The binder covers a patch on a secreted protein from Actinomycetes that is made mostly of loops, with short stretches of strand. The patch offers tryptophan rings, a histidine and several small residues whose backbone is available for hydrogen bonding. The binder is a nanobody (VHH) of 123 residues, numbered sequentially along the chain rather than by an antibody scheme. All structures here are modeled, so every effect on binding is a prediction and not a measurement.

Target sequence: MRKTLAAAATLGLATLGVLVPASGAQASAACDNAWHSAASGYFYAYDYDNCSGQLGRDADNDAHWADSSGAFQGGDNDDAQSLLHKGTSGMAVKVYQHANYGGGHACLAKSEYYMSDLSGHKFSNGAWVNASISSHKWVWHADCGKFLDS

Starting nanobody: QVQLQESGGGLVQAGGSLRLSCTTSGLISSILFMSWFRQAPGEEREFVGAITLSTGTTDYADSVKGRFTISRDNAKNTFYLQMNSLKTEDTAVYYCAAFTDETRFGTIETPYWGQGTQVTVSS

In silico complex, binder last:
């Protein structure tokens, strides 16, 4: 995966890439495979850990994962347990606890690539993120407030 | 309904500076974000940086952080890319792009691009 691997060639040495000994997100072979096959420009959310059980993908914003429109619909609401970012615009994806970009929030940056397991992660307001996302928006990093990281 | 015109490109020595301009016209009130991209021969367009119009907040690619600065002049409807400490790797055609509420924000696909301006950094 490309998380700071760029640090590049000498990277393994100085970087010991391992510097991302962060949680399973960095070690998920399934998410690595999903990332490589994912379409450029899209954010993906999955029903299970390890980028399994795709709920949908979106190159745009979705204010209502529960309604019948948009890339995420109905039962996709409050279901996501893993996420993947393959956007190309430079923006992060800000996920929200409630519809209409409400409630707690947290961002997935491109440089994180994916979150293989949202368990144990919290929104800005302290609520659990796992299986609790209801809307998302592409934003610049300064508009995030909080980032999901492993 | 949004028109963009880049200017200010040229030849510059490594270590030098250059300022690009992106003048906007048309339905400019619809613009949410302005972004700079660049494309070297044989490469894909690469994100350089962006500015959010409502907040003035800027974001940059890691490869240019600390060297490039985006700013705007509201009176002239113009956005600038100030490029300092230029490297030969910065040689590219630079494009400005406008993102509106009709634009898909996960991608670089928008109908609102400038024509591009060449920047050549010589060693």
């Amino acid at each position: 995966m490309r998380k700071t691997l760029a640090a590049a060639a000498t990277l393994g040495l100085a970087t010991l890439g391992v510097l991302v000994p962060a949680s399973g997100a960095q070690a998920s072979a399934a998410c690595d495979n999903a990332w490589h096959s994912a379409a450029s420009g899209y954010f993906y959310a999955y029903d299970y850990d390890n980028c399994s059980g795709q709920l949908g993908r979106d190159a745009d914003n979705d204010a209502h994962w529960a309604d019948s429109s948009g890339a995420f619909q109905g039962g996709d609401n409050d279901d996501a347990q893993s996420l993947l970012h393959k956007g190309t615009s430079g923006m992060a994806v800000k996920v929200y606890q409630h519809a209409n970009y409400g409630g707690g929030h947290a961002c997935l940056a491109k440089s994180e690539y994916y979150m293989s397991d949202l368990s144990g992660h919290k929104f800005s307001n302290g609520a659990w993120v796992n299986a609790s996302i209801s809307s998302h928006k592409w934003v610049w990093h300064a508009d995030c407030g909080k980032f999901l990281d492993s | 309904q949004v028109q963009l015109q880049e200017s200010g490109g040229g030849l510059v020595q490594a270590g030098g500076s250059l300022r690009l301009s992106c003048t906007t016209s048309g339905l400019i009130s619809s613009i949410l974000f302005m972004s700079w991209f660049r494309q070297a021969p044989g490469e894909e367009r690469e994100f350089v940086g962006a500015i959010t119009l409502s907040t003035g907040t800027t974001d940059y690619a890691d490869s240019v952080k600390g060297r490039f600065t985006i700013s705007r002049d509201n009176a002239k409807n113009t956005f600038y890319l100030q490029m300092n400490s230029l490297k030969t790797e910065d040689t590219a055609v630079y494009y400005c792009a406008a993102f509106t509420d009709e634009t898909r924000f996960g991608t670089i696909e928008t109908p609102y691009w400038g024509q591009g301006t060449q920047v050549t950094v010589s060693s």

At the start, the binder's F33, F47, A50, T52 and D59 gather around target W140, and D59 also reaches target H141. The binder's CDR3 loop lies along target A59, T88 and S89 and extends to M91 and W138. Each design is compared with the reference, the best design so far, which is initially this starting sequence.

## Design 1: T103S

T103S removes a methyl group from a CDR3 residue that has no steady contact with the target. The edit is predicted to improve binding, and this design becomes the reference.

The serine makes no steady contact either, but binder T107 now packs against target T88 and S89 and forms a backbone hydrogen bond to T88. The benefit is probably indirect, with the smaller residue letting the loop settle differently.

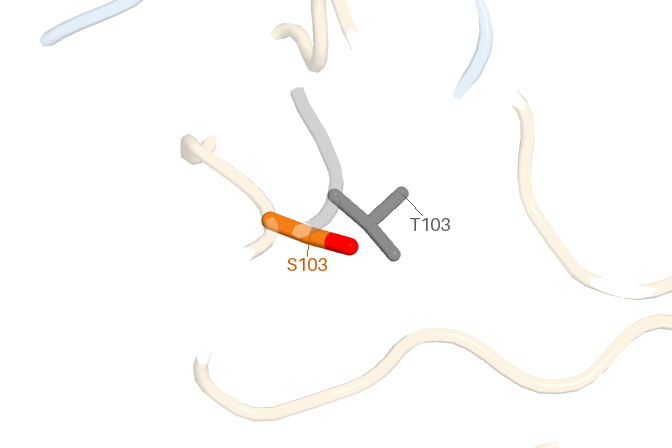
T103S with the old binder laid onto the new pose, the old side chain gray and the new one orange; target residues, blue in the close-ups, are too distant to appear here. The close-ups each come from a single predicted structure, whose polar contacts are dashed; the description keeps to bonds found in a majority of the models.

## Design 2: F33L

In CDR1, F33 rests against target S89 and W140, and F33L exchanges its ring for a branched aliphatic side chain. Computed binding goes down sharply, and the reference keeps F33.

The variant cannot be placed on the target with confidence, so its contacts are unknown. Leucine is still hydrophobic, which suggests that the size and flat face of phenylalanine matter beside the tryptophan.

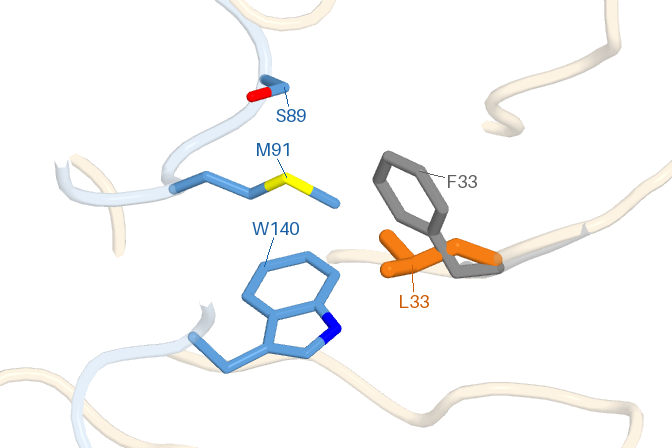
F33L laid onto the earlier design's pose, with target S89, M91 and W140.

## Design 3: D59V

The binder's D59, in CDR2, packs against target W140 and H141 and hydrogen-bonds to the H141 side chain and the backbone of H141 and A142. D59V substitutes a nonpolar residue of similar size. It is predicted to diminish binding and is not kept.

Valine retains only the W140 contact. Binder I108 gains contacts with target T88, while other packing shifts, but this apparently cannot replace the hydrogen bonds accepted by the carboxylate.

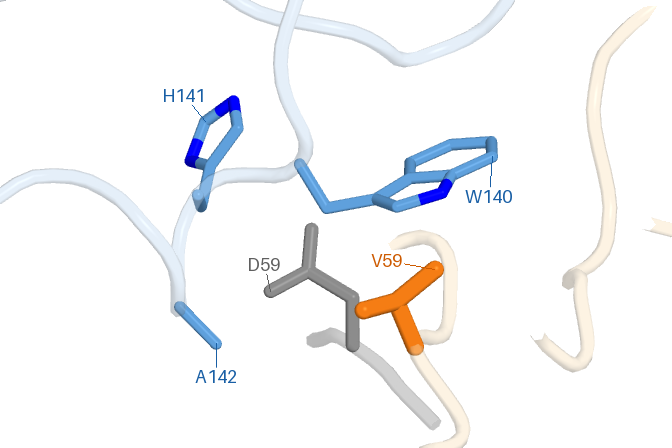
D59V beside target W140, H141 and A142.

## Design 4: D59R

D59R replaces the same aspartate, the partner of target W140, H141 and A142, with a long, positively charged residue. This design scores far below the reference, and D59 stays.

The model finds no reliable way to seat it. Arginine donates hydrogen bonds where aspartate accepts them, and it needs more room. Together with valine, it suggests that this site favors a short acceptor.

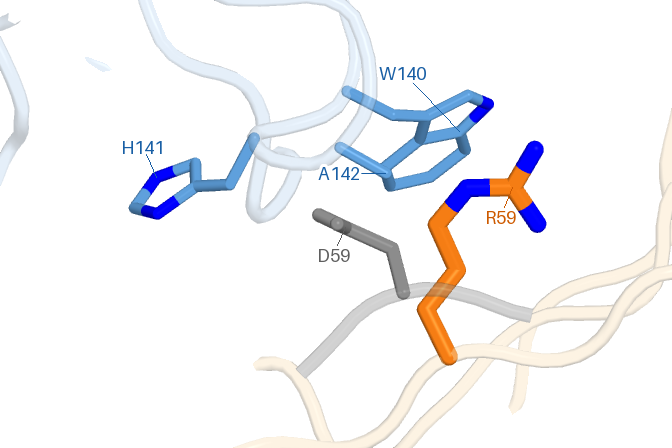
D59R near target W140, H141 and A142.

## Design 5: G106T

G106, in CDR3, forms backbone-to-backbone hydrogen bonds with target A59 and T88. G106T gives it a branched side chain. The edit is predicted to destabilize the complex, so glycine is retained.

Threonine only grazes target A59 and D60. The glycine's hydrogen bonds disappear, as does the one from the backbone of binder F105 to target S89. A side chain here probably disturbs the close fit between the two backbones.

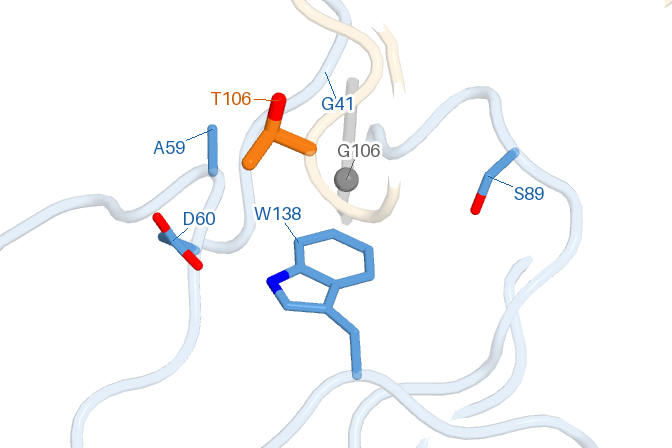
G106T among target G41, A59, D60, S89 and W138.

## Design 6: T52V

T52, in CDR2, hydrogen-bonds to target W140. T52V swaps its hydroxyl for a methyl group while preserving its shape. The edit is predicted to boost binding and joins T103S in the new reference.

Valine packs against W140. Elsewhere, binder F47 gains contact with target S89, T107 meets G41, and the I108 backbone bonds to T88. Some contacts are lost, including the bond from binder D59 to target A142. A likely reading is that nonpolar packing suits this side of the tryptophan better than a hydroxyl, which must shed water to bind.

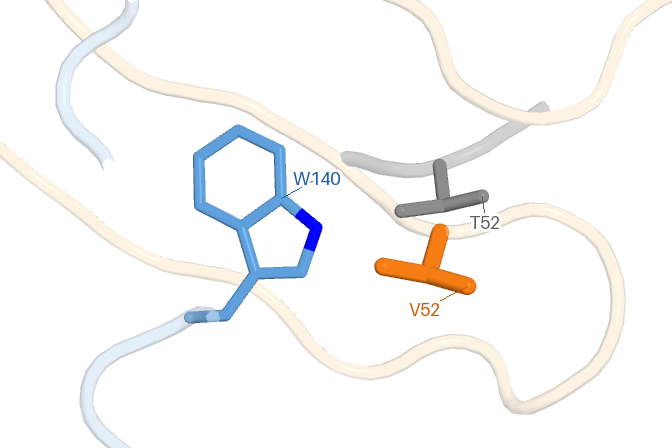
T52V next to target W140.

## Design 7: T107L

T107L places a larger, nonpolar residue at a CDR3 position that packs against target G41. It is predicted to impair binding, and the reference is unchanged.

Leucine keeps the G41 contact and adds one with target A59, so the contacts do not explain the decline. Threonine's branching or its hydroxyl may help shape the loop.

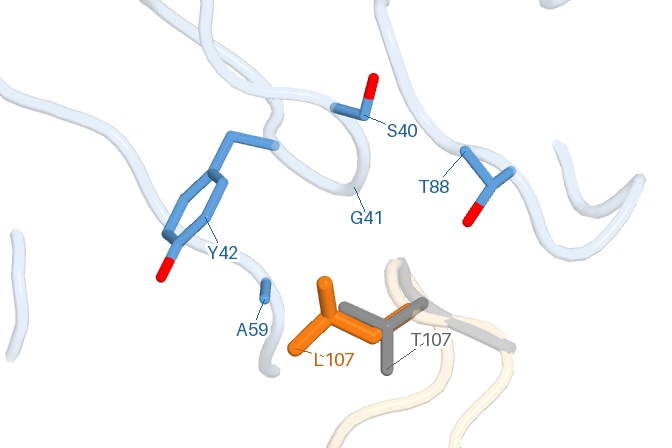
T107L with target S40, G41, Y42, A59 and T88.

## Design 8: P111A

P111, late in CDR3, has no steady contact with the target, and P111A frees its backbone from the proline ring. Computed binding goes up. The reference now carries T103S, T52V and P111A.

Alanine also stays clear of the target. However, binder F33 gains packing on target M91, and binder F37 and F99 on S89, while G106 loses a backbone hydrogen bond to T88 but remains paired with that residue's backbone. Releasing the proline's constraint may let these aromatic residues sit closer to the target.

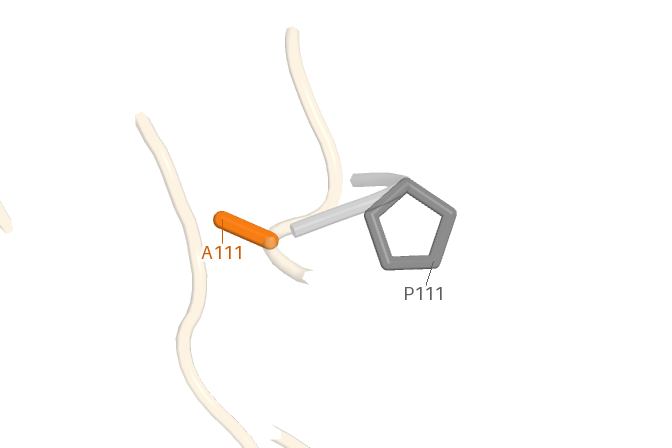
P111A with the old binder laid onto the new pose, and no target residue near enough to draw.

## Design 9: G106S

G106S puts a small polar side chain on the glycine whose backbone pairs with target A59 and T88. Computed binding falls steeply, and the edit is dropped.

Serine keeps the T88 pairing, hydrogen-bonds to the backbone of target G41 and A59, and packs on A59 and W138. Binder R104 also gains a salt bridge to target D60. Yet binder F105 loses its backbone bond with A59 and its contact with W138. Even a small side chain seems to displace its neighbor.

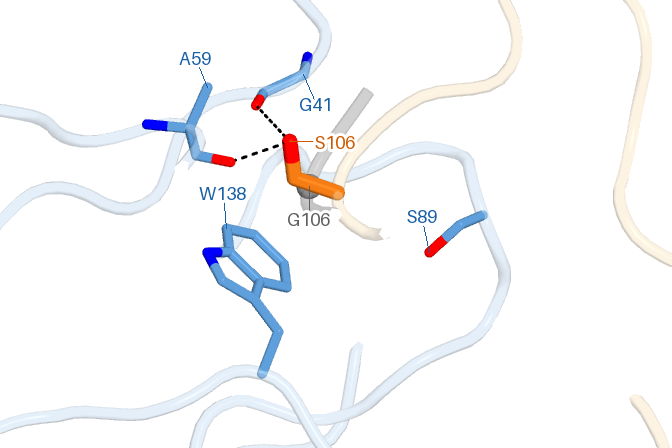
G106S among target G41, A59, S89 and W138.

## Design 10: R104F

R104, in CDR3, lies against target A59 and D60, and R104F trades its charge for an aromatic ring. Predicted binding is essentially unchanged, so the reference keeps arginine.

Phenylalanine packs against the same residues. Although target D60 is acidic, the binder appears to gain little from a positive charge here, and either large side chain can cover the spot.

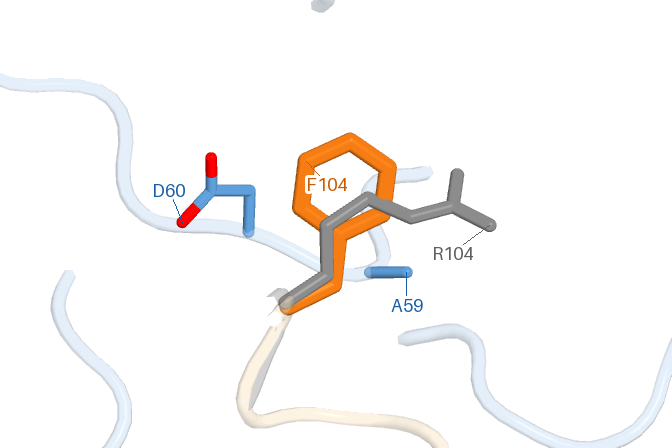
R104F beside target A59 and D60, with the old binder laid onto the new pose.

## Design 11: G106D

G106D introduces a carboxylate where glycine makes its backbone bonds with target A59 and T88. The edit is predicted to destabilize the complex severely and is not carried forward.

Aspartate touches target G41, A59, G87, T88, S89 and W138, keeps the A59 pairing, and hydrogen-bonds to T88 and S89. The salt bridge between binder R104 and target D60 appears again, but binder F105 again loses its backbone bond with A59. The added contacts probably reflect crowding, and partly burying a charge may add to the cost.

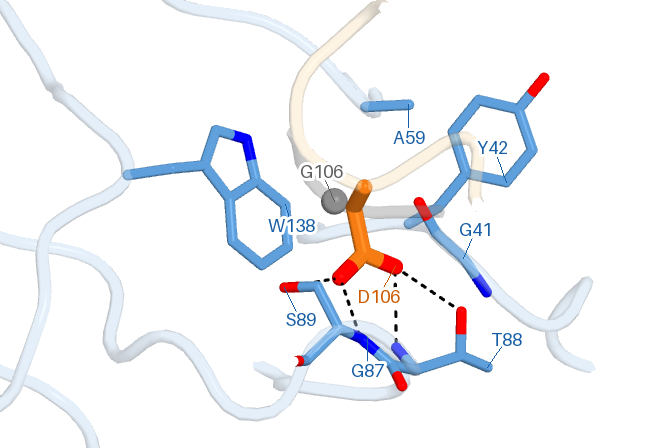
G106D surrounded by target G41, Y42, A59, G87, T88, S89 and W138.

## Design 12: S35K

S35, in CDR1, only brushes target W140. S35K replaces it with a long, positively charged residue. The design scores well below the reference, by a wide margin, and serine stays.

Lysine packs on W140 and hydrogen-bonds to the backbone of target S89. In exchange, binder F33 loses contact with M91, F47 with W140 and F99 with S89. The lysine appears to wedge into space that the aromatic residues need in order to close around the target.

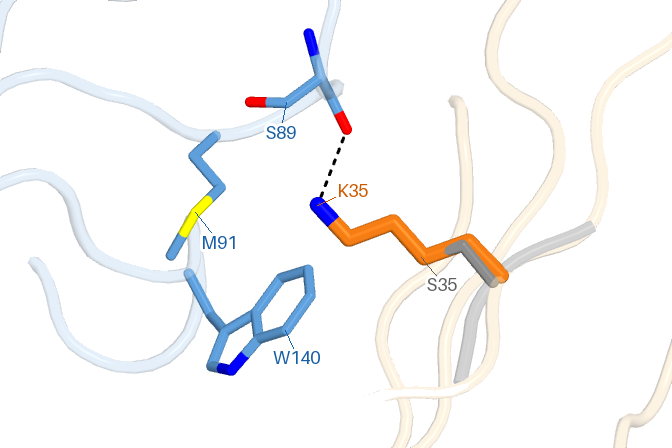
S35K near target S89, M91 and W140.

## Design 13: F105T

F105, in CDR3, packs its ring on target M91 and W138, while its backbone bonds to A59 and S89. F105T substitutes a small polar residue. The design scores about level with the reference, which retains phenylalanine.

Threonine gives up the ring's packing but keeps the backbone bonds. Binder G106 and I108 gain contacts with target S89, and binder D62 bonds to target S111, while F33, F99 and R104 lose some packing. The backbone at this position seems more important than the ring, although the new contacts may be compensating.

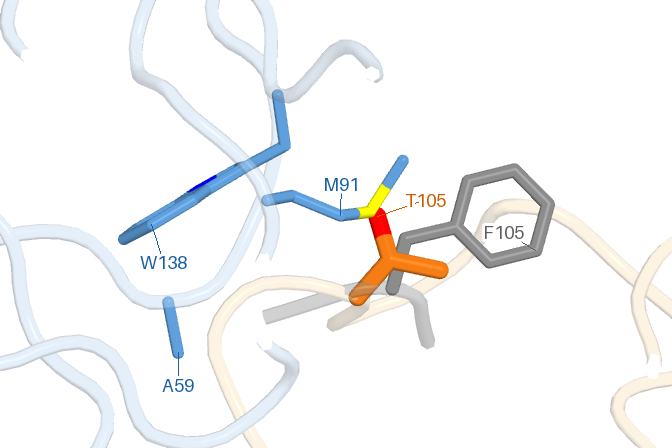
F105T with target A59, M91 and W138, the old binder laid onto the new pose.

## Design 14: G106R

G106R brings a long, basic side chain to the glycine paired with target A59 and T88. It is predicted to impair binding greatly, and the reference stands.

Arginine packs on target A59, D60 and W138 and forms a salt bridge with D60. The position's backbone bonds are gone, however, and binder F33 loses contact with target M91, as do F37 and F99 with S89. The charge pair apparently cannot repay the loss of the close fit.

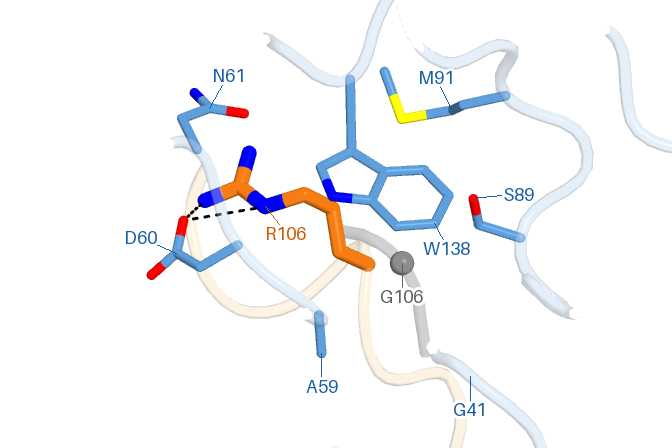
G106R among target G41, A59, D60, N61, S89, M91 and W138.

## Design 15: G106K

G106K offers a slimmer basic side chain in place of the same glycine, the backbone partner of target A59 and T88. Computed binding goes down heavily, so G106 remains.

Lysine also forms a salt bridge with target D60 and packs on A59, D60 and W138. It loses the glycine's backbone bonds, and binder F105 loses its own with A59. Since neutral, acidic and basic replacements all fare worse, the likely problem is having a side chain here at all.

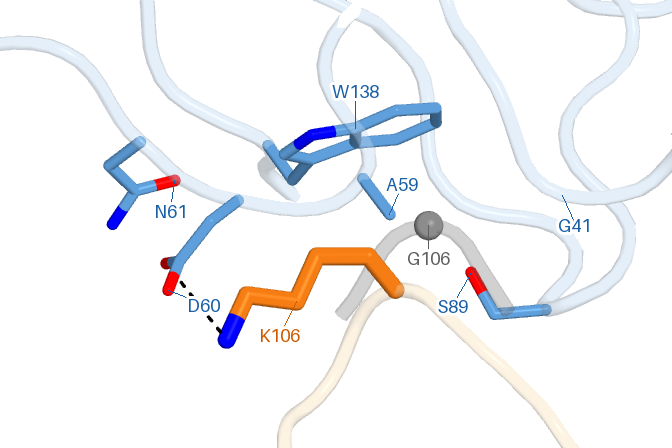
G106K among target G41, A59, D60, N61, S89 and W138.

## Design 16: A50H

A50, in CDR2, sets its methyl group against target W140, and A50H replaces that group with a larger, polar ring. The edit is predicted to diminish binding markedly and is not kept.

Histidine still packs on W140, but binder D59 loses its packing on W140 and H141 and its bond to the H141 backbone. The added bulk probably pushes the aspartate away from its partners.

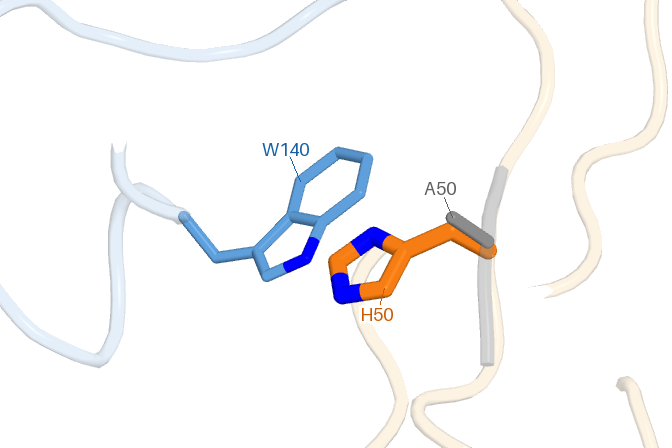
A50H against target W140.

## The final design

The best design overall is design 8, which combines T103S, T52V and P111A. It scores far above the starting nanobody, and its interface is modeled with confidence. Only V52 among the edited residues makes steady contact with the target.

Final nanobody: QVQLQESGGGLVQAGGSLRLSCTTSGLISSILFMSWFRQAPGEEREFVGAIVLSTGTTDYADSVKGRFTISRDNAKNTFYLQMNSLKTEDTAVYYCAAFTDESRFGTIETAYWGQGTQVTVSS

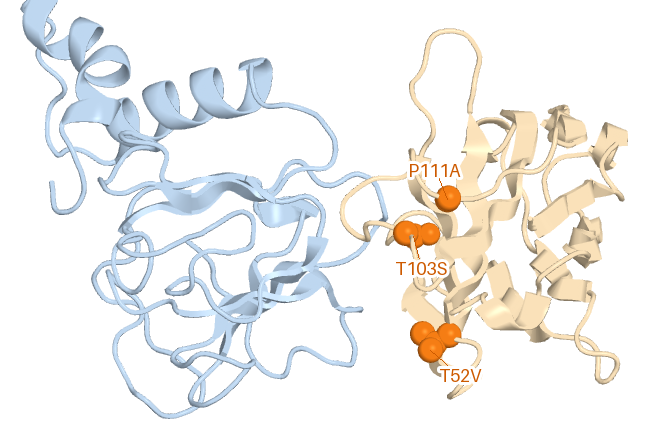
The whole final complex, with the target pale blue, the binder pale orange and the side chains that differ from the start as orange spheres.

## What this target wants from a binder

Around target W140, the predictions favor a snug, mostly nonpolar cradle: an aromatic ring at binder position 33, small residues at 35 and 50, and valine over threonine at 52. Binder F47 completes the cradle and joins F37 and F99 against target S89, although these phenylalanines were not varied. Beside target H141, the predictions favor a short hydrogen-bond acceptor, the aspartate at binder position 59.

Along target A59, T88 and S89, they favor backbone hydrogen bonds from binder positions 105, 106 and 108, with glycine at 106 and threonine over leucine at 107. Positions 104 and 105 each tolerate a very different side chain. Just off the interface, serine at 103 and alanine at 111 are preferred, probably through their effects on the loop.

The edits to avoid, by these predictions, are those that add a side chain at 106, add bulk at 35 or 50, or remove the ring at 33 or the carboxylate at 59. A new salt bridge to target D60 is not expected to make up for disturbing the backbone fit of CDR3.